The binder, a nanobody, covers the N-terminal stretch of its target and the helices that follow, a surface where hydrophobic side chains lie among aspartates. The target is an antitoxin Xre/MbcA/ParS toxin-binding domain-containing protein from Castellaniella, possibly just one domain of it. The structures and all effects on binding are a model's predictions, presumably reasonable but not measured.

Target sequence: MNEYMALESVDIIDVVRMGVPALAIDDLARGMGVPSARLITWMGWPVAAIERKIRARSALSKAAGGQVFLLIQLISQIQQMVNESGNPDGFDAAAWLGNWLTELNPALGCVSPGEYMDTAAGFSLLSDTLARMQSGAYV

Starting nanobody: EVQLVESGGGLVQTGGSLRLSCTASGSYSFFFKMGWYRQVPGTQYELVAGIRGSGNTKYEDSVKGRFTISRDNAKNTLYLQMNSLKPEDTGMYYCAGKPLLGREDSWGQGTQVTVSS

Folding the sequences together gives this model.
């Protein structure tokens, strides 16, 4: 195992403080299989403003960067769930999440889960919802 | 997906210098941190130098003062300036990065550095 490349809390802090590149939004959206504008809207950000930052290759605000990290953590949670209790071969956690966020979810009052990504409390709700799916709440 | 491509390796005499380059390409271009690793045949990979998103650097003790890692975000390129090379520096050098999105670290195919006595 490469000890230096293991992700540590200080690595996350460094990136958030120095600024998550707005280009990360395009990369995340592509990996998730959703349009960038959809992801930006879900995060509660002004689409035109973020698109300008992407074109200018500038950084997101610290608050927006923190939201990007919450999304990355959600993807990591899904990957861990599959590693522990599923067949991880060929599984794409980012693509799976993109589809899951789009479809209406009865457990969330029949709204698309992506609509909860505009707040930290919303990300917590999504994380709890995913955890209940793993813990034997058959879905 | 991200590809890392190294260049700049070669044969150089003791005391010489080389500058290694690593360019990231593809649909994913940002890393939490990056580094240069080397492998002498028959040995484990070892970190030569690392750089975090903040710009903070780390060096293996044997290269401190001789090697400098740097990153050019505009060109999406990582560099290793190697000065005062010694035969002990001979090995295959790899660029690696911890991507913002993805399960596994990204690794290049490597570039050979050979330092003759």
């Amino acid at each position: 195992m490469n000890e230096y490349m293991a992700l540590e809390s200080v690595d996350i802090i460094d990136v958030v403080r120095m600024g998550v590149p707005a280009l990360a939004i395009d990369d995340l959206a592509r990996g998730m299989g959703v349009p960038s504008a959809r992801l930006i809207t879900w995060m509660g950000w002004p689409v035109a403003a973020i698109e300008r930052k992407i074109r200018a290759r500038s950084a997101l605000s610290k608050a927006a960067g923190g939201q990007v990290f919450l999304l990355i953590q959600l993807i990591s949670q899904i990957q861990q769930m599959v590693n522990e209790s599923g067949n991880p071969d060929g599984f794409d956690a980012a693509a799976w999440l993109g589809n899951w966020l789009t479809e209406l979810n009865p457990a969330l009052g029949c709204v698309s889960p992506g609509e909860y990504m505009d707040t930290a409390a919303g990300f917590s709700l999504l994380s709890d919802t995913l955890a209940r799916m793993q813990s034997g709440a058959y879905v | 997906e991200v590809q890392l491509v190294e260049s700049g390796g070669g044969l150089v005499q003791t005391g010489g210098s080389l500058r290694l380059s690593c360019t990231a390409s593809g649909s994913y271009s940002f890393f939490f941190k990056m580094g240069w690793y080397r492998q002498v045949p028959g040995t484990q990979y070892e970190l030569v130098a690392g750089i975090r998103g903040s710009g903070n650097t780390k060096y293996e003790d044997s290269v401190k003062g001789r090697f400098t890692i740097s990153r050019d975000n505009a060109k999406n390129t990582l560099y290793l300036q190697m000065n005062s090379l010694k035969p002990e520096d001979t090995g295959m050098y790899y660029c690696a990065g911890k991507p913002l999105l993805g399960r596994e670290d990204s690794w290049g195919q490597g570039t050979q550095v050979t330092v003759s006595s």

Numbering runs sequentially along each chain and follows no antibody scheme. Every substitution is in the binder, and each round modifies the baseline, the best design so far.

Round 1 combines G35Y in CDR1 with L100F in CDR3. Gly35 only grazes the target's Met5, while Leu100 rests on target Ala24 and Ile72. The variant ranks far worse, and the model finds no reliable placement for it. Both substitutions add an aromatic ring, so crowding is plausible at either site.

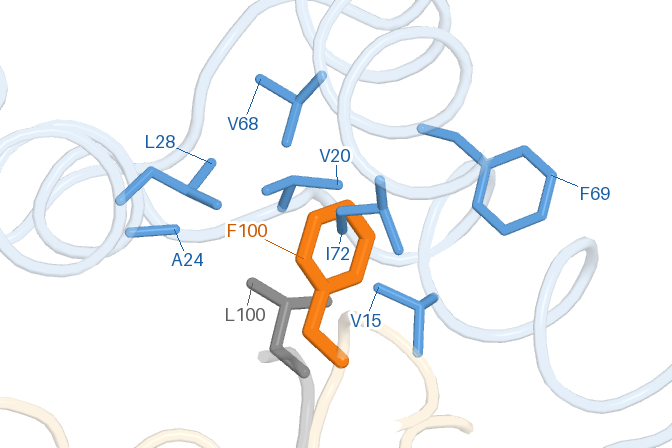
L100F, laid onto the earlier design's pose, near target Ala24, Leu28 and Ile72, with the old side chain in gray, the new one in orange and target residues in blue. Throughout, dashed lines are the polar contacts of just the one model drawn; the text counts only contacts that most of the models share.

Round 2 makes F32W and K33S in CDR1. Phe32 sits against target Leu7, Asp11, Ile12 and Val15. Lys33 forms a salt bridge with target Asp11 and hydrogen-bonds to the backbone of target Tyr4 and Ala6. The pair is predicted to be tolerated, with no real change, and the baseline stays. Trp32 keeps most of the hydrophobic patch and reaches target Ile72, whereas Ser33 hardly meets the target. New backbone hydrogen bonds from binder residues 28 and 30 may offset the lost lysine contacts.

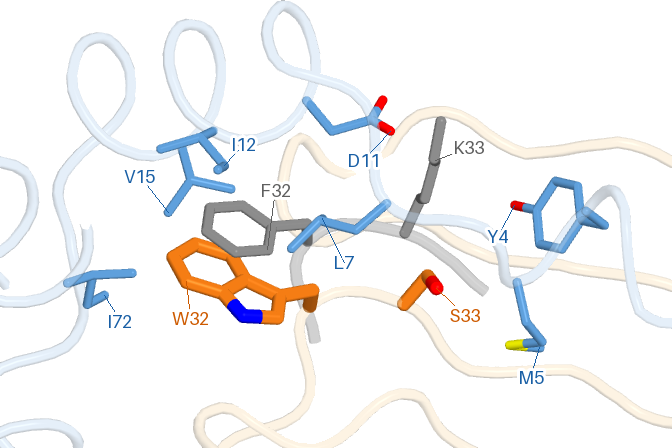
F32W and K33S beside target Tyr4, Leu7, Asp11, Val15 and Ile72.

In round 3, M34F and G35K replace CDR1 residues that make only glancing contact, Met34 with target Tyr4 and Met5, and Gly35 with Met5. Predicted binding is weaker, and no dependable complex emerges. Position 34 usually points into a nanobody's core and position 35 may have little room, so either larger side chain could be responsible.

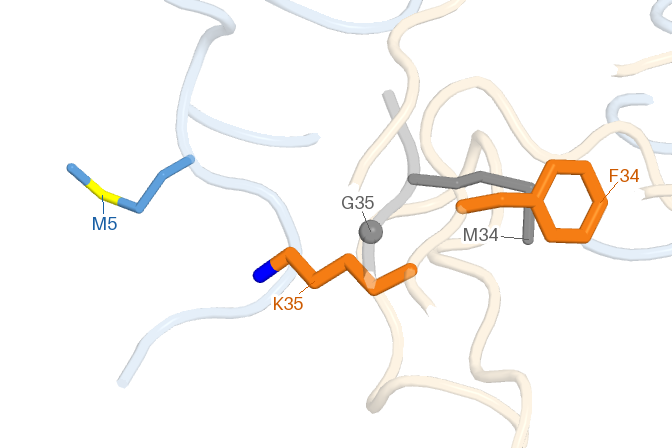
M34F and G35K near target Met5.

Round 4 tests G97E and L101I in CDR3. Gly97 brushes target Met5, and Leu101 lies on target Leu28 and Ile75. The variant comes out far behind in the prediction, without a settled binding position. A charged glutamate beside a methionine seems the likelier problem, though the two substitutions are not separated.

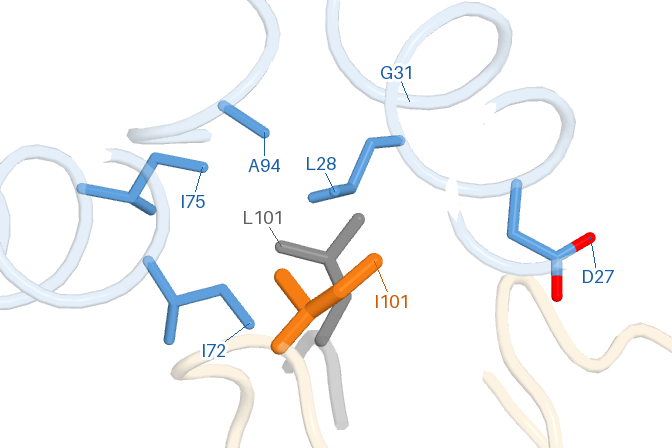
L101I among target Leu28, Gly31, Ile75 and Ala94.

Round 5 introduces Y28L and F32P in CDR1, where Tyr28 leans on target Asp27 and Phe32 covers target Leu7, Asp11, Ile12 and Val15. This is predicted to weaken binding. Leu28 finds no lasting partner, and Pro32 keeps the patch except for Ile12. The binder's Arg52 and Ser54 also lose their polar bonds to target Asp14, so the cost may extend beyond the altered loop.

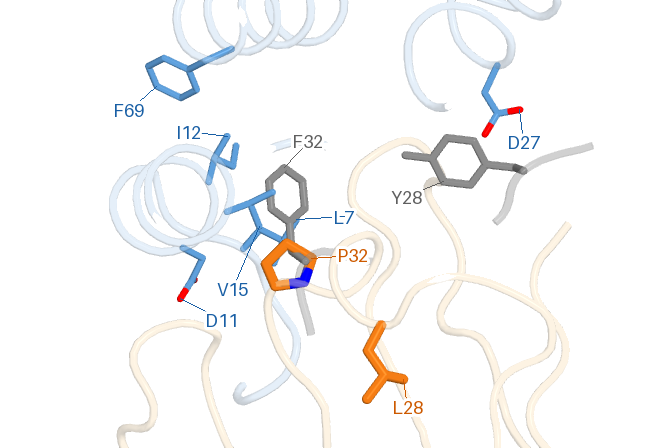
F32P and Y28L with target Leu7, Asp11, Ile12, Val15 and Asp27.

Round 6 pairs G53Y in CDR2 with L101I. Gly53 has only a faint contact with target Met18, and Leu101 touches target Leu28 and Ile75. The variant ranks far better and becomes the baseline. Tyr53 spreads over target Val15, Met18 and Pro21, while Ile101 keeps target Leu28 and shifts toward Gly31 and Ala94. Binder Tyr28 and Phe30 gain backbone hydrogen bonds to target Arg30 and Asp27, respectively. A ring covering hydrophobic surface that glycine left open is an appealing explanation, but the credit belongs to the pair. Since Ile101 can be accommodated, G97E looks more suspect in round 4.

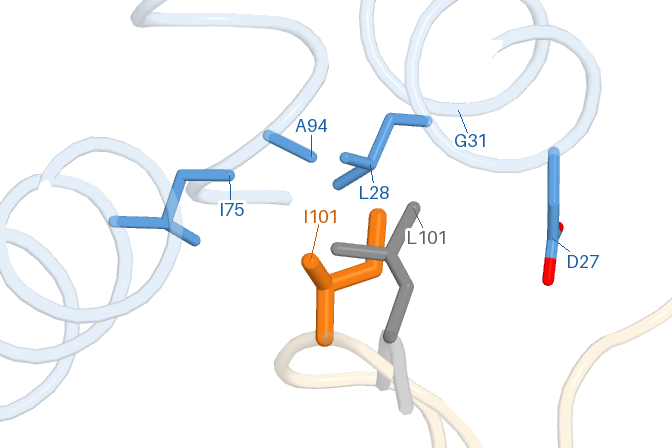
L101I with target Asp27, Leu28, Gly31, Ile75 and Ala94.

Round 7 applies Y28N and F30I. Tyr28 now touches target Leu23 in addition to its bond with Arg30, and Phe30 lies on target Val15 and Pro21 while bonding to Asp27. The prediction puts this variant behind. Asn28 takes over the backbone bond to target Asp27, and Ile30 settles on target Pro21, Leu23 and Ala24. Binder Lys98 and Leu100 lose target Leu7 and Ile72, respectively, suggesting that CDR3 sits less well in this combination.

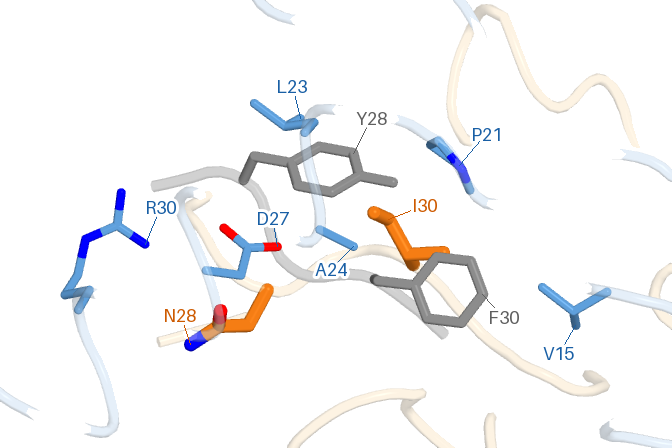
F30I and Y28N near target Pro21, Leu23, Ala24, Asp27 and Arg30.

Round 8 brings together S27R, F30M and the reversion I101L. Ser27 touches target Arg30, Phe30 rests on target Val15 and Pro21, and Ile101 meets target Leu28, Gly31 and Ala94. The set is predicted to be damaging. Met30 runs along target Pro21, Leu23, Ala24 and Asp27, Leu101 contacts target Leu28 and Ile72, and binder Tyr28 loses its hold. Arg27 remains against the target's Arg30, where like charges may repel, although any of the three could contribute.

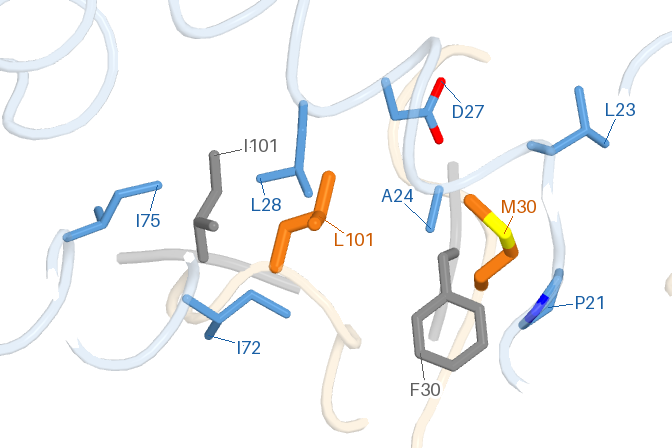
F30M and I101L with target Pro21, Ala24, Asp27, Leu28 and Ile72.

Round 9 couples F30I with K98R in CDR3. Phe30 contacts target Val15, Pro21 and Asp27, and Lys98 lies along target Met5 and Leu7. The variant ranks worse. Ile30 holds target Pro21 and Ala24 but lacks the backbone bond, Arg98 only skims the N-terminal stretch, and binder Ser27 leaves target Arg30. Looser contact in both loops is the probable cost.

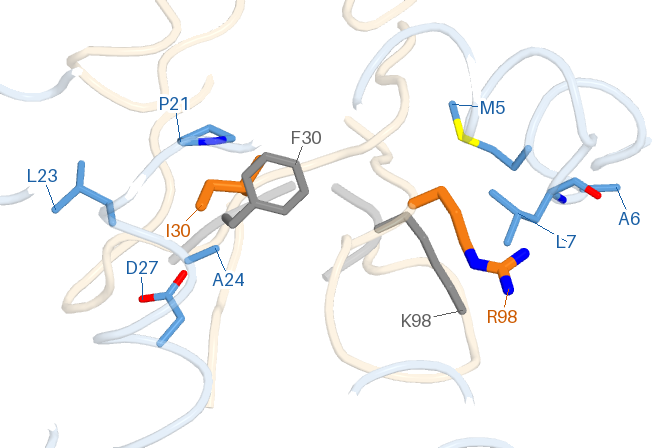
F30I and K98R with target Met5, Leu7, Pro21 and Ala24.

Round 10 combines F30I and F32P, replacing phenylalanines that share target Val15 and extend to Pro21 on one side and Leu7, Asp11 and Ile12 on the other. Predicted binding is essentially unchanged, and the baseline is kept. Ile30 covers target Val15, Pro21 and Ala24, and Pro32 gives up only Ile12. Smaller hydrophobic residues apparently can do much of the work of these rings.

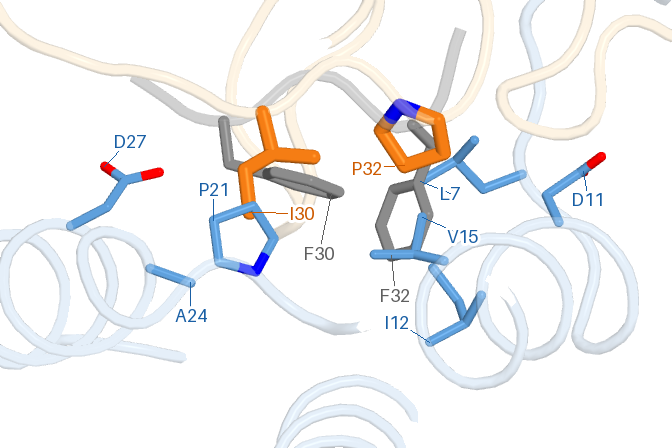
F32P and F30I over target Leu7, Asp11, Val15, Pro21 and Ala24.

Round 11 makes Y28L and F30G. Tyr28 engages target Leu23 and Arg30, and Phe30 engages target Val15, Pro21 and Asp27. Binding is predicted to be much weaker. Leu28 has no stable contact, and Gly30 merely grazes target Asp27. Removing the side chain at 30 likely uncovers hydrophobic surface and loosens the loop, and binder Ser27 comes away too.

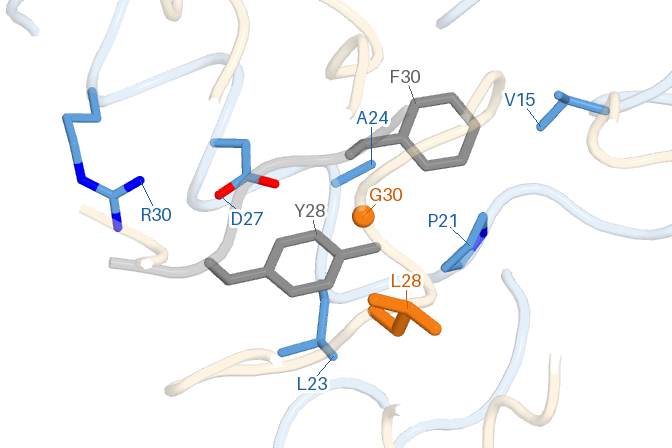
F30G and Y28L near target Val15, Pro21, Leu23, Asp27 and Arg30.

In round 12, Y28L, F30V and F32P replace the CDR1 aromatics that together span the target from Leu7 and Val15 to Pro21, Leu23 and Arg30. The variant ranks far worse. Neither Leu28 nor Val30 stays in contact, Pro32 retains only target Leu7 and Val15, and binder Arg52 loses its salt bridge to target Asp14. Since Pro32 is tolerated in round 10, the difference points to Leu28, the shorter Val30, or both.

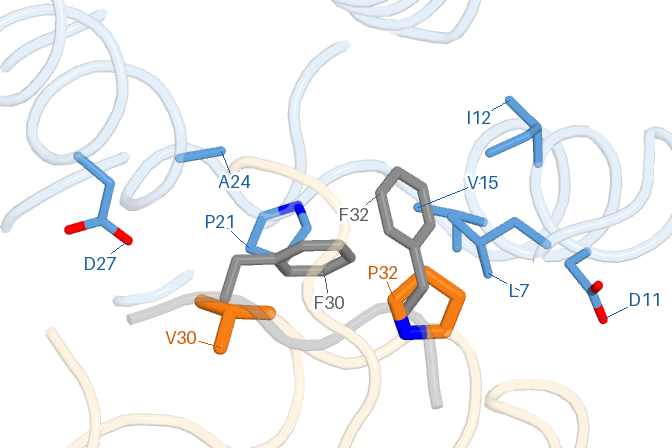
F32P and F30V with target Leu7, Val15, Pro21 and Ala24.

Round 13 changes CDR2 with G50N, R52F and Y53D. Gly50 is just within reach of target Tyr4. Arg52 forms salt bridges with target Asp11 and Asp14 and bonds to the Val10 backbone, and Tyr53 covers target Val15, Met18 and Pro21. The combination is predicted to be severely damaging, and the model cannot place the binder with confidence. A likely reason is that it removes a positive charge facing aspartates and puts a negative one on the adjoining hydrophobic patch.

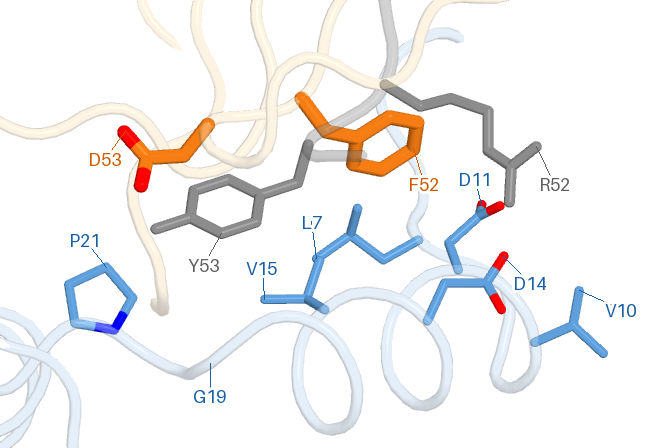
R52F and Y53D near target Val10, Asp11, Asp14, Val15 and Pro21.

Round 14 joins Y28N, F32P and K98R. Tyr28 contacts target Leu23 and Arg30, Phe32 sits on target Leu7, Asp11, Ile12 and Val15, and Lys98 touches target Met5 and Leu7. The variant comes out ahead in the prediction, and all three substitutions enter the baseline. Asn28 makes a backbone hydrogen bond to target Asp27, Pro32 keeps the whole patch, and Arg98 rests on target Leu7. Binder Ser54 gains a backbone bond to target Asp14, while Arg52 trades its salt bridge there for packing. Each substitution has appeared in a lower-ranking variant, so the benefit seems to depend on context, perhaps on proline stiffening CDR1 in a suitable shape.

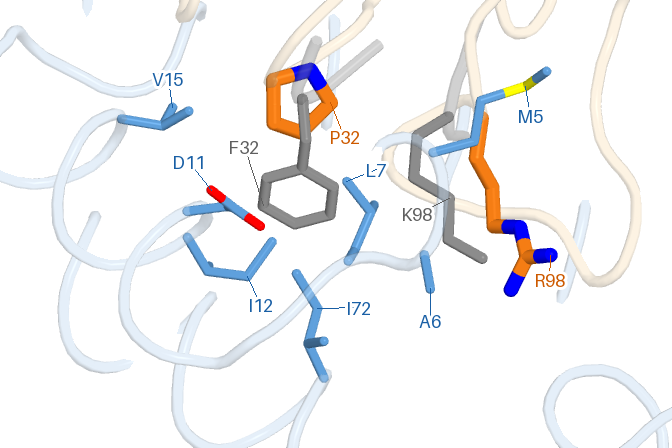
F32P and K98R with target Met5, Leu7, Asp11, Ile12 and Val15.

Round 15 tries S27K and P99F. Ser27 lies against target Arg30, and Pro99 in CDR3 scarcely reaches target Leu7. The pair is predicted to weaken binding greatly. Lys27 holds no consistent contact, Phe99 gains nothing over proline, and binder Asn28 loses its bond to target Asp27. As in round 8, a positive charge near the target's Arg30 may be unwelcome, and losing the proline could also reshape CDR3.

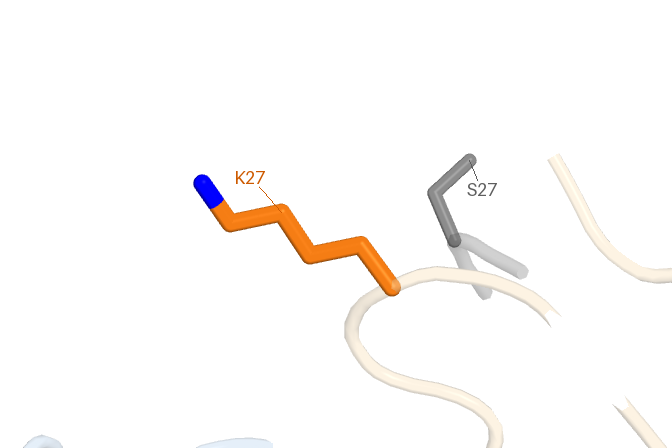
S27K, with the old binder laid onto the new pose and no target residue close enough to be drawn.

Round 16 makes F30L and G97P. Phe30 rests on target Val15 and Pro21, and Gly97 lightly touches target Met5. The variant falls far behind in the prediction and has no trustworthy bound arrangement. Together with round 4, this suggests that position 97 needs glycine's small size or backbone freedom, though Leu30 may share the blame.

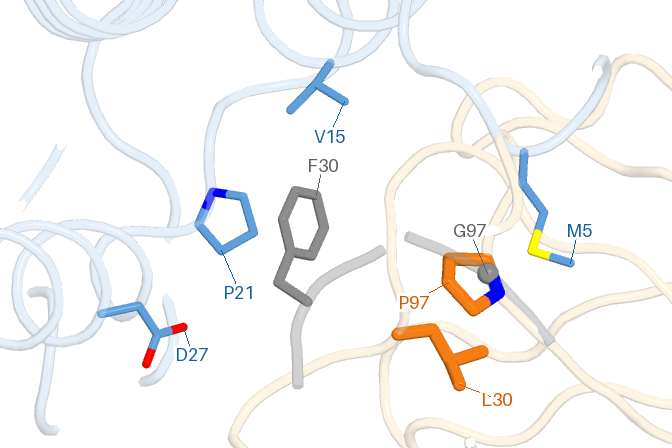
F30L and G97P, laid onto the earlier design's pose, near target Met5, Val15, Pro21 and Asp27.

Round 17 pairs S27T with F30I. Ser27 touches target Arg30, and Phe30 touches target Val15 and Pro21. The pair is predicted to be advantageous and is carried forward. Thr27 stays on target Arg30, Ile30 sits on target Pro21 and Ala24, and binder Asn28 adds packing against target Asp27. Binder Arg52 also bonds to the backbone of target Val10 again. Ile30 has done no harm overall when Pro32 is present, so the two may suit the same loop shape, but the share due to Thr27 is unknown.

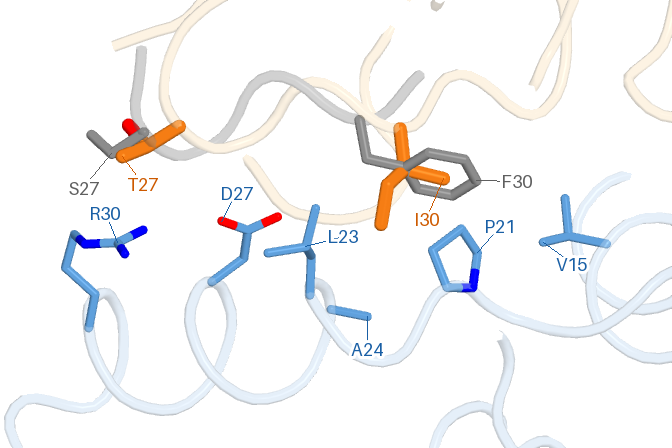
F30I and S27T with target Val15, Pro21, Ala24, Asp27 and Arg30.

Round 18 applies N28R and P32L. Asn28 packs against target Asp27 and bonds to it through the backbone, and Pro32 contacts target Leu7, Asp11 and Val15. Predicted binding is far weaker. Arg28 moves to target Leu23 and Arg30 and comes close to the like charge of target Arg57. Leu32 touches only target Asp11 and Ile12, and binder Tyr53 and Ser54 lose their backbone bonds to target Asp14. Both repulsion and a poorer fit at position 32 are plausible causes.

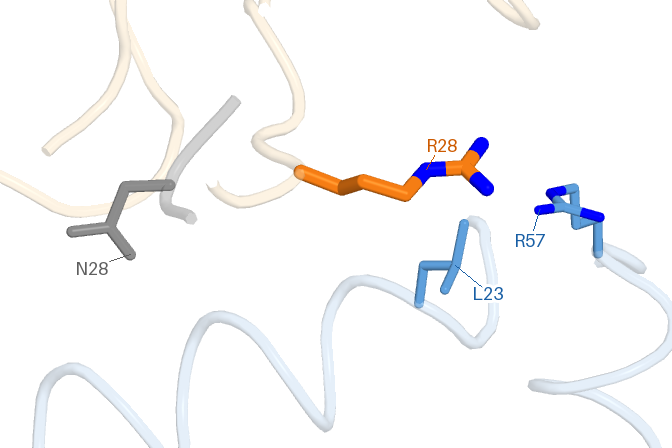
N28R, with the old binder laid onto the new pose, near target Leu23 and Arg57.

The best design overall is the one from round 17, carrying S27T, Y28N, F30I, F32P, G53Y, K98R and L101I. It ranks far better than the starting nanobody, and its interface is predicted with confidence.

Final sequence: EVQLVESGGGLVQTGGSLRLSCTASGTNSIFPKMGWYRQVPGTQYELVAGIRYSGNTKYEDSVKGRFTISRDNAKNTLYLQMNSLKPEDTGMYYCAGRPLIGREDSWGQGTQVTVSS

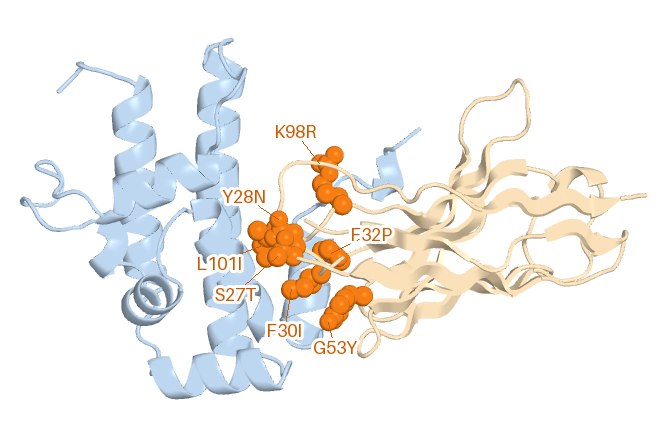
The whole final complex, with the target in pale blue, the binder in pale orange and side chains that differ from the start as orange spheres.

The predictions favor hydrophobic cover for the target's exposed nonpolar surface. The binder's Tyr53 lies across target Val15, Met18 and Pro21 and arrives, with Ile101, in the largest gain. Binder Leu100 and Ile101 cover target Ile12, Leu28 and Ile72. CDR1 does best as a combination: a small uncharged Thr27 against target Arg30, Asn28 at target Asp27, Ile30 on target Pro21 and Ala24, and Pro32 on target Leu7 and Val15.

Around the target's Asp11 and Asp14, the favored design supplies positive charge and hydrogen bonds through Lys33, Arg52 and Ser54, although Lys33 can be replaced when Trp32 accompanies the change. Binder Arg98 rests on target Leu7, and framework residues Tyr37, Leu47 and Trp107 help enclose target Tyr4 and Met5.

Judging from substitutions tested only in combination, the predictions argue against replacing the binder's Gly35 or Gly97, placing positive charge at 27 or 28, using leucine at 28, shrinking position 30 to valine or glycine, and making CDR2 more acidic where it faces the target's aspartates.